Mutating a nanobody against co-chaperonin GroES

The target, co-chaperonin GroES: MAKVNIKPLEDKILVQANEAETTTASGLVIPDTAKEKPQEGTVVAVGPGRWDDDGAKRIPLDVSEGDTVIYSKYGGTEIKYNGEEYLILSARDVLAVVSK

The starting nanobody, numbered sequentially along its chain: DVQLVESGGGLVNPGGSLRLSCAASGRTFSILFSGWFRQAPGKEREFVVAITFNDKTYDAVSLEGRFTISRDNAKNTVYLQINSLRPEDTAVYYCASGTRLNTNKYWEPSKYKYWGQGTLVTVSS

The two are predicted to dock like this:
């Protein structure tokens, strides 16, 4: 089992959107009246973080591989790589990490 | 695409142990989880265990922890360790792999995109 060959840069993360449901995998209900419904996905890869103001150190992300995240529907860039669909998000587009 | 080849099946005595291997070839970088299923003659295919790319494991509770999954990414291989073998463990064992993470449904065969041809395990006295 190999890791995906996509390495996000800076504060980017690679996500696979979970199946569309009326609830999230955590059991939260998404209201029907919400025009801008949050999306749920699973993190596949995490970037190294942005450089700090001095360019001396990376600022690591609070998100890890395997995490379930809730993100804005309009966040990120959809890509298709080797027949599989992914979403590249900035960590700033992540609204929450779902605890297990 | 991806090809999966199981090996390590055979005849074993009750109470013994066996290690199955599942070698993956092709576009293996897209594989995000792998699992083992089994099918005894005349029965439906049954979930055994699964492992994700981040080493989280899931096992069928009815198998009492006798089945352990592991992986070796350098060899693109997933293993099934079967301990305390019983006659009811006699089945064809199938390796399967998926490319779409789904948070709680690793027991469903429909979640797996690639399947091996199976390896027979026979437990006899």
């Amino acid at each position: 089992m190999a890791k995906v060959n996509i390495k996000p840069l800076e504060d980017k993360i690679l996500v696979q959107a979970n199946e569309a449901e009326t609830t999230t995998a955590s059991g939260l209900v998404i209201p029907d009246t919400a025009k801008e419904k949050p999306q749920e996905g699973t993190v596949v890869a995490v970037g190294p973080g942005r450089w700090d103001d001095d360019g001396a150190k990376r600022i690591p992300l609070d998100v890890s591989e395997g995490d379930t995240v809730i993100y804005s529907k309009y966040g990120g860039t959809e890509i298709k790589y080797n027949g599989e669909e992914y979403l590249i998000l900035s960590a700033r587009d992540v609204l929450a990490v779902v605890s297990k | 695409d991806v090809q999966l080849v199981e090996s390590g099946g055979g005849l074993v005595n009750p109470g013994g142990s066996l290690r199955l291997s599942c070698a993956a070839s092709g576009r293996t970088f897209s594989i995000l989880f792998s699992g083992w299923f089994r099918q005894a003659p005349g029965k439906e295919r049954e979930f055994v265990v699964a492992i994700t790319f981040n080493d989280k494991t899931y096992d069928a509770v009815s198998l009492e922890g006798r089945f352990t999954i592991s992986r070796d990414n350098a060899k693109n291989t997933v293993y099934l360790q079967i301990n305390s073998l019983r006659p009811e463990d006699t089945a064809v064992y199938y390796c399967a792999s998926g490319t779409r993470l789904n948070t709680n449904k690793y027991w469903e065969p429909s979640k797996y995109k690639y399947w091996g041809q199976g390896t027979l395990v026979t437990v006899s006295s």

The structures and binding effects described here may be plausible, but all were computed and none was measured.

1. S34P, in CDR1, scored below the starting design, which remained the parent. The serine had only grazed the target's M1, yet the mutant could not be placed on GroES with confidence. Proline removes a backbone NH and restricts the chain, so the cost may have come from disturbing the base of the loop.

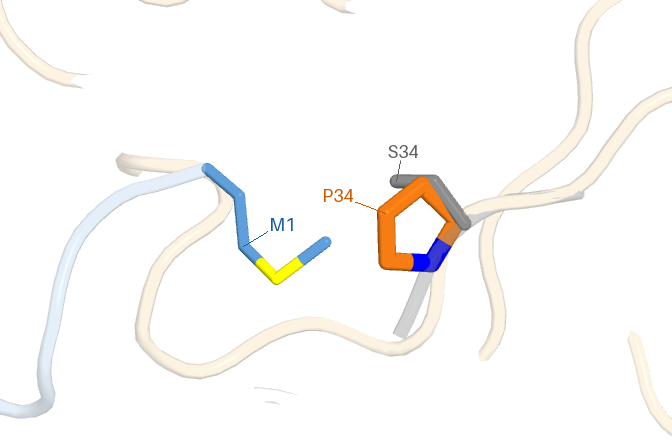
S34P laid onto the parent's pose near target M1, with the old side chain gray, the new one orange and target residues blue. In every panel, a dashed line is a polar contact in that particular model; the discussion ignores those that don't recur across predictions.

2. T99G, in CDR3, was predicted to weaken binding and was dropped. The threonine had made a backbone hydrogen bond to target Q16, and had both hydrogen-bonded to and rested against target E84. The mutant had no reliable pose. Glycine probably cost both the side-chain contact and some of the rigidity that presented the backbone to Q16.

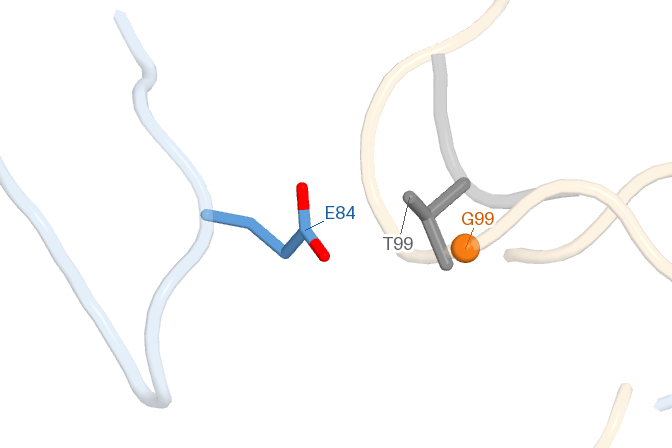
T99G overlaid on the parent's pose, with target E84.

3. S34N, N54G, Y58E and L101E together scored far below the parent, and no dependable complex emerged. S34 and CDR2's N54 had been marginal contacts, and Y58 had made no steady one. CDR3's L101, however, had lain against target T42 and hydrogen-bonded through its backbone to target Q16. A carboxylate in place of that leucine was a reasonable suspect, but the four mutations could not be separated, and none was kept.

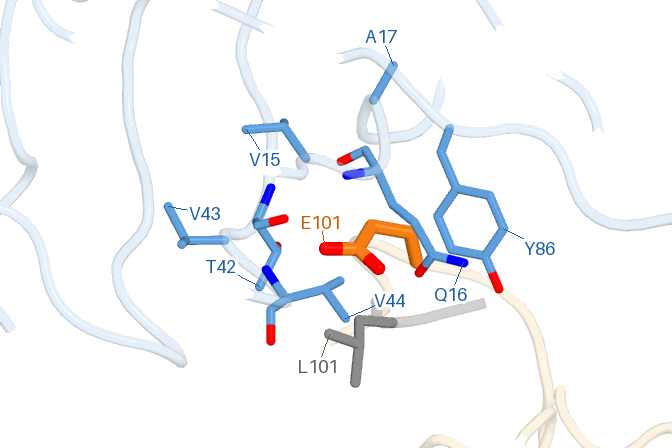
L101E placed on the parent's pose, among target residues including Q16, T42 and V44.

4. F53L, in CDR2, was inferior by the score and was set aside. The phenylalanine had covered target V44 and E65, while the mutant's placement was uncertain. Leucine is also hydrophobic, which suggested that this patch needed the size or flat face of the ring.

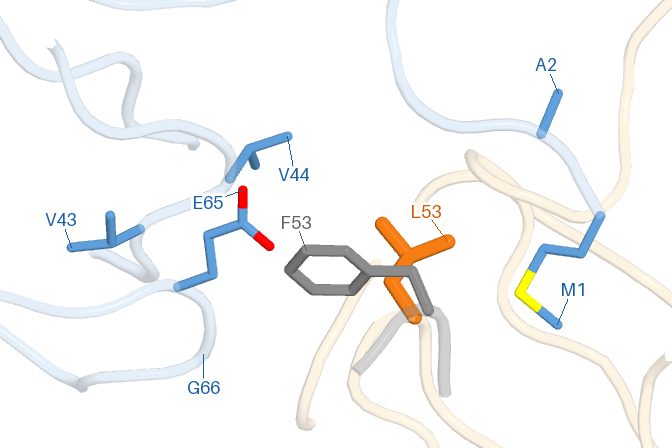
F53L superimposed on the parent's pose, near target V44, E65 and G66.

5. K105R, in CDR3, left predicted binding essentially unchanged. The lysine had hardly reached target E21, whereas arginine formed a salt bridge with it. An exposed ion pair often gains little over solvation by water, which may be why the new contact did not pay. The parent kept its lysine.

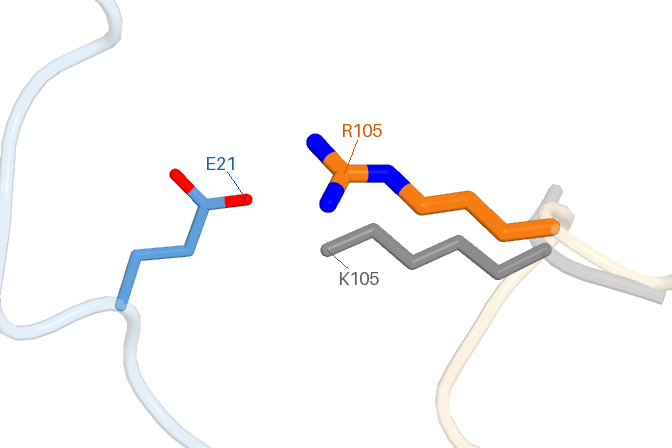
K105R beside target E21.

6. Y58F scored level with the parent and was not adopted. Neither ring made a lasting contact with GroES from this CDR2 position, so the hydroxyl appeared to matter little.

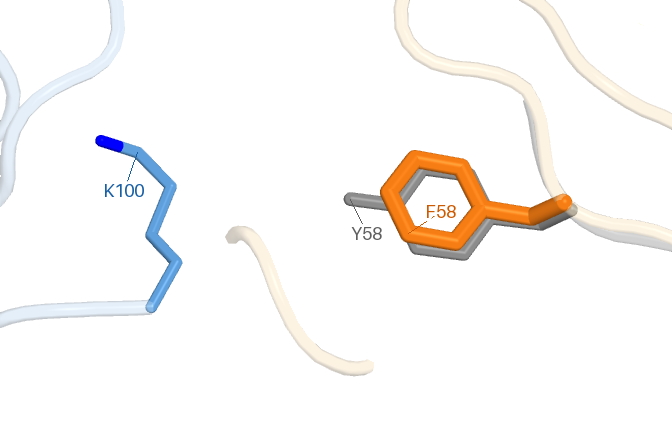
Y58F, shown with target K100.

7. K56Q, also in CDR2, was expected neither to help nor to hurt. The lysine had brushed the target's K100, and glutamine made no steady contact. Elsewhere, the nanobody's R100 lost its hydrogen bond to the backbone of target E85. Removing a positive charge near another brought no net benefit, and the parent stayed as it was.

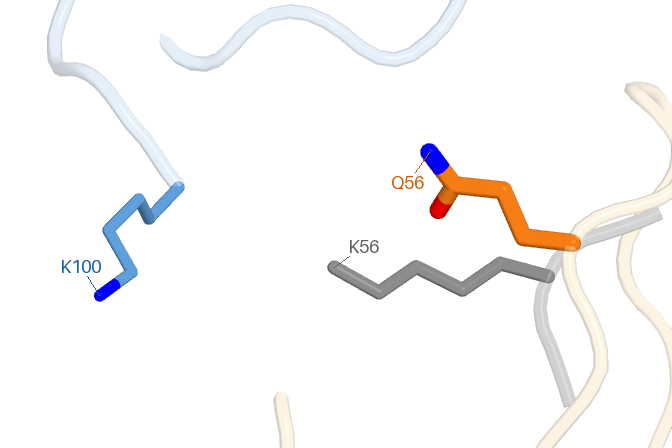
K56Q and the target's K100.

8. K113H, in CDR3, was expected to hurt binding. The lysine had formed a salt bridge with target E84, and the mutant gave no trustworthy pose. Histidine is shorter and mostly neutral, so it was probably a poor partner for that carboxylate. The starting design was still the parent.

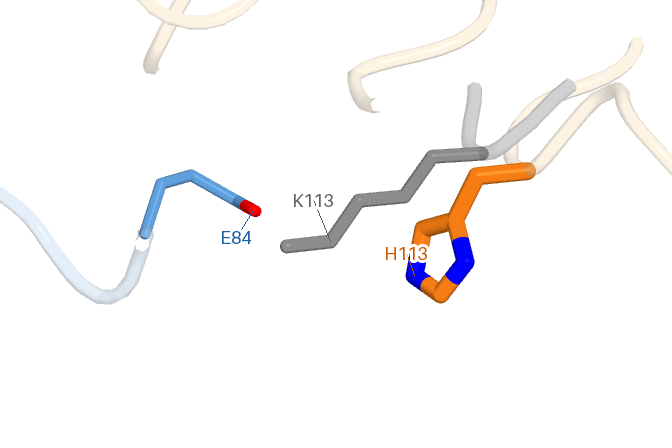
K113H, with target E84.

9. S30M, F33L, T103L and N104R, made together, were predicted to strengthen binding, and this mutant became the parent. In CDR1, S30 had only skimmed target E84, but methionine lay against Y81, N82 and E84, while position 33 gave up a faint contact with target M1. In CDR3, position 103 moved from target A25 to T42, and R104 formed a salt bridge with target E40 where asparagine had held nothing. The nanobody's framework V78 also met target M1, and its R100 gained a salt bridge with E84. Added nonpolar contact and charge pairing were both plausible contributors, but no single mutation could be credited.

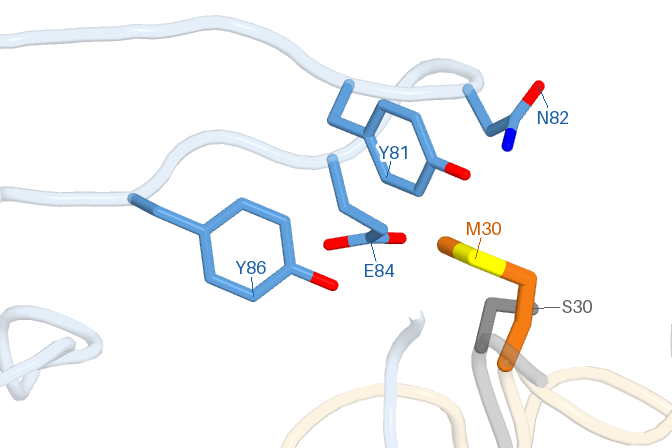
S30M, with target Y81, N82, E84 and Y86.

10. R100E, in CDR3, scored far below the new parent and was discarded. The arginine had lain along target Q16, hydrogen-bonded to the backbone of A17 and E85, and paired with E84. With glutamate there was no credible pose. The reversal presumably set a negative charge against acidic residues and removed the hydrogen-bond donors as well.

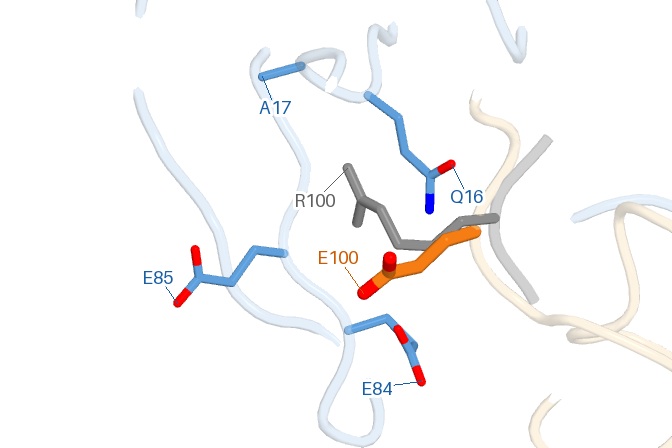
R100E among target Q16, A17, E84 and E85.

11. R100L was also greatly inferior by the score. Leucine kept only glancing contact with target Q16 and E84. The nanobody's L101 gained a backbone hydrogen bond to target T42, and its K105 a salt bridge with target E19, but these did not compensate. Since a neutral residue fared badly too, repulsion alone could not account for both mutants, and arginine's own polar contacts seemed important. R100 stayed.

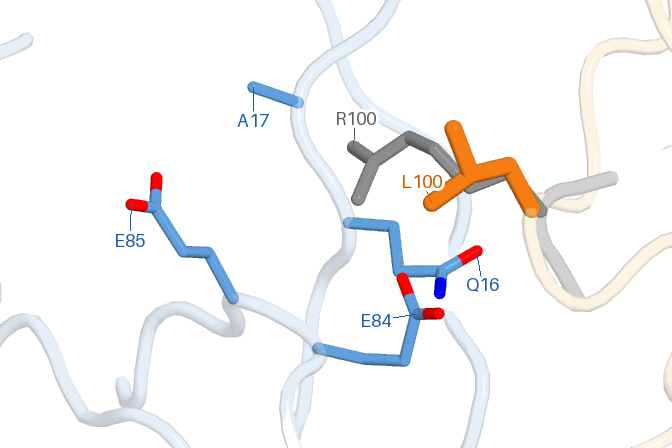
R100L, with target Q16, A17, E84 and E85.

12. S34A scored above the parent and replaced it. Alanine, like serine, scarcely reached target M1, and the differences lay elsewhere in CDR1. The nanobody's R27, F29 and M30 let go of target N82. F29 instead met target K3, while M30 contacted V4 and made a main-chain hydrogen bond with K3. Losing the hydroxyl may have let the loop settle along the target's N-terminal segment.

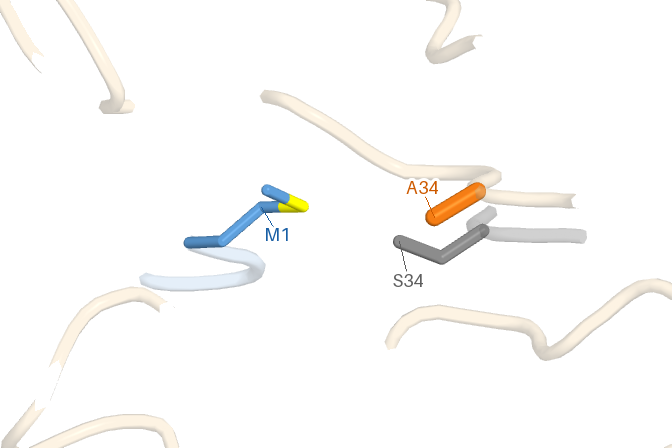
S34A near target M1.

13. L101F, in CDR3, was predicted to weaken binding severely and was not kept. Leucine had sat against target T42 with its backbone bonded to Q16, and the mutant could not be positioned reliably. The ring may have been too bulky to preserve that arrangement. The poor showing of the mutant containing L101E was also consistent with a site selective for leucine.

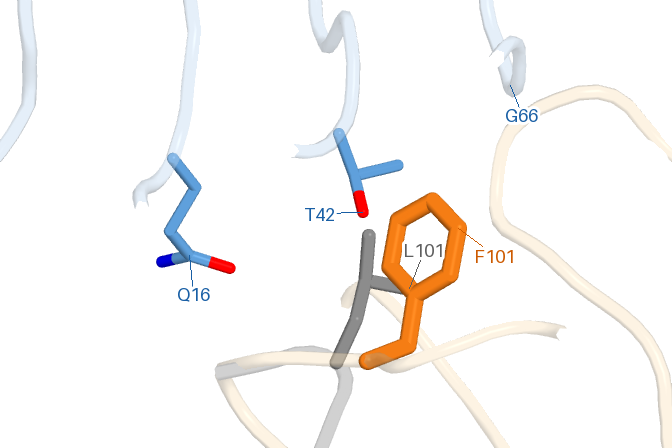
L101F, with target Q16, T42 and G66.

14. L103I, in CDR3, was superior by the score and was carried forward. In the current parent, leucine made only light contact with target T42 and T68. Isoleucine rested against target N18, and the neighbouring nanobody residue R104 gained a hydrogen bond to the backbone of target E19. The two side chains are isomers, so the gain probably came from shape, with the β-branch seating this stretch of loop better.

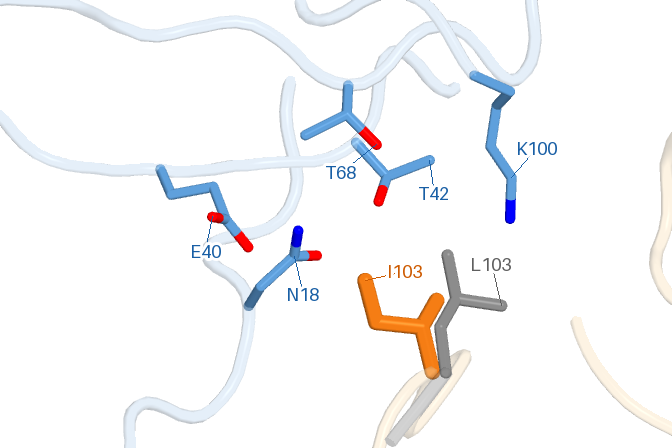
L103I, with target N18, E40, T42, T68 and K100.

15. I31L, in CDR1, was expected to hurt badly. Isoleucine had pressed against target M1 and shared a main-chain hydrogen bond with A2, whereas leucine only grazed both. The nanobody's F29 and M30 lost their hold on target K3 and V4, and M30 returned to N82 and E84. Framework R71 gained a hydrogen bond to the target's M1 backbone, evidently too little in exchange. β-branched residues favor an extended backbone, which may have sustained the pairing. The parent kept I31.

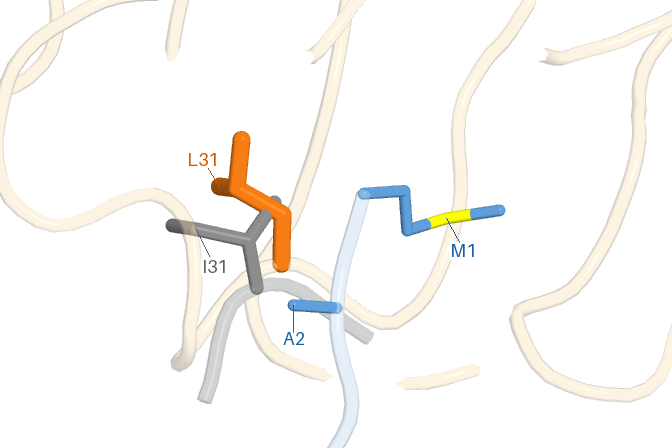
I31L beside target M1 and A2.

16. A34L scored far below the parent and was dropped. Leucine did make firm contact with target M1, and the nanobody's F29 gained contacts with target V4 and Y81, as did its F53 with G66. But the nanobody's M30 lost its main-chain bond to target K3 and its contacts with V4 and Y81. The extra bulk probably pushed CDR1 out of place. Taken with the proline, asparagine and serine versions, this suggested that position 34 suited a small, nonpolar residue with an ordinary backbone.

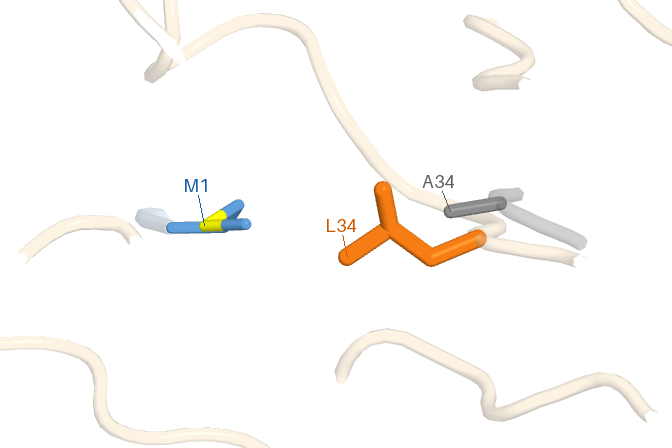
A34L, with target M1.

17. F29S, M30S, G98S and R104N together were predicted to weaken binding greatly, and the pose shifted. In CDR1, F29 had lain against target K3 and N5, and M30 had bonded to the K3 backbone while nestling among V4, I6, Y81 and Y86. S29 made only faint contacts and S30 no steady ones. In CDR3, N104 lacked arginine's salt bridge to target E40 and hydrogen bond to E19, while position 98 had no steady contact either way. The nanobody's F53, R71 and N76 also lost contacts with the target's first two residues, though its N73 bonded to M1 and its K113 paired with E84. Stripping several anchors at once probably explained the fall, but their shares were unresolved, and the parent stood.

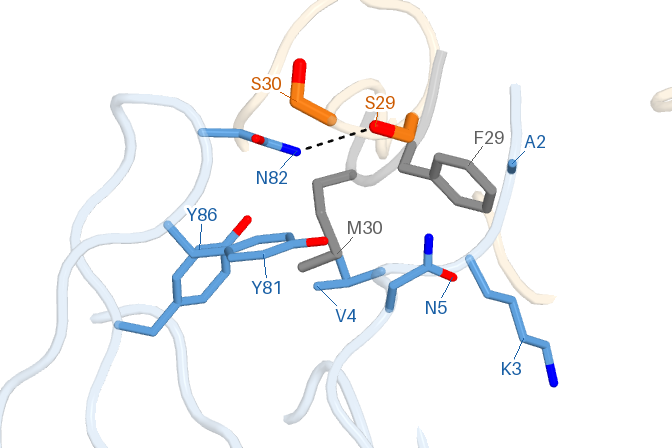
M30S and F29S, with target residues including K3, V4, N5, Y81 and Y86.

The best design was mutant 14, which carried S30M, F33L, S34A, T103I and N104R. It scored far above the starting nanobody and had a confidently predicted interface.

Its sequence: DVQLVESGGGLVNPGGSLRLSCAASGRTFMILLAGWFRQAPGKEREFVVAITFNDKTYDAVSLEGRFTISRDNAKNTVYLQINSLRPEDTAVYYCASGTRLNIRKYWEPSKYKYWGQGTLVTVSS

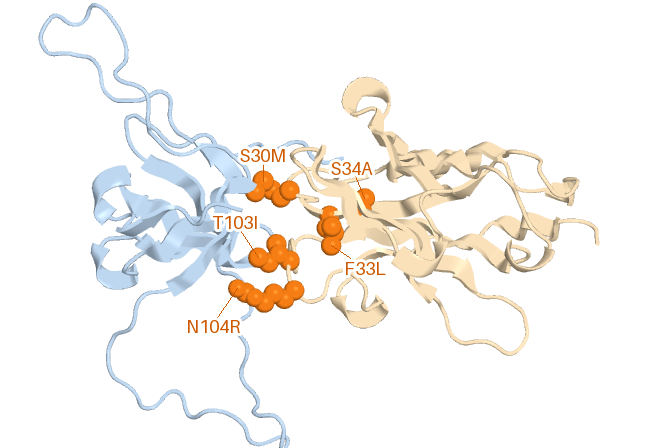
The final complex, with the target pale blue, the nanobody pale orange and the side chains that differ from the start as orange spheres.

The predictions favored a binder that held GroES in two ways. The first was main-chain pairing and nonpolar contact along the target's N-terminal segment. Here the nanobody's M30 and I31 bonded to the backbone of target K3 and A2, with the long methionine reaching V4, I6, Y81 and Y86 and the aromatic F29 covering K3 and N5. This arrangement did best with isoleucine at 31 and a small alanine at 34. Nearby, the nanobody's L32 and F53 covered target V44, with a ring preferred at 53, and framework R71, N76 and V78 met target M1 and A2.

The second was a CDR3 that matched an acidic surface. The favored residues were threonine at 99 for target Q16 and E84, arginine at 100 for Q16, A17 and E84, a snug leucine at 101 for T42, and isoleucine at 103 for N18. Arginine at 104 paired with target E40, though it was never tested alone. Lysine was preferred to histidine at 113 in the starting design, although its salt bridge was absent from the final interface.

The predictions argued against an acidic or aliphatic residue at nanobody position 100, glycine at 99, a ring at 101, leucine at 31, and bulk or proline at 34. The mutations tried singly at 56, 58 and 105 made little difference. Extra contacts were not enough by themselves, and the favored designs kept both the CDR1 backbone pairing and the CDR3 polar contacts intact.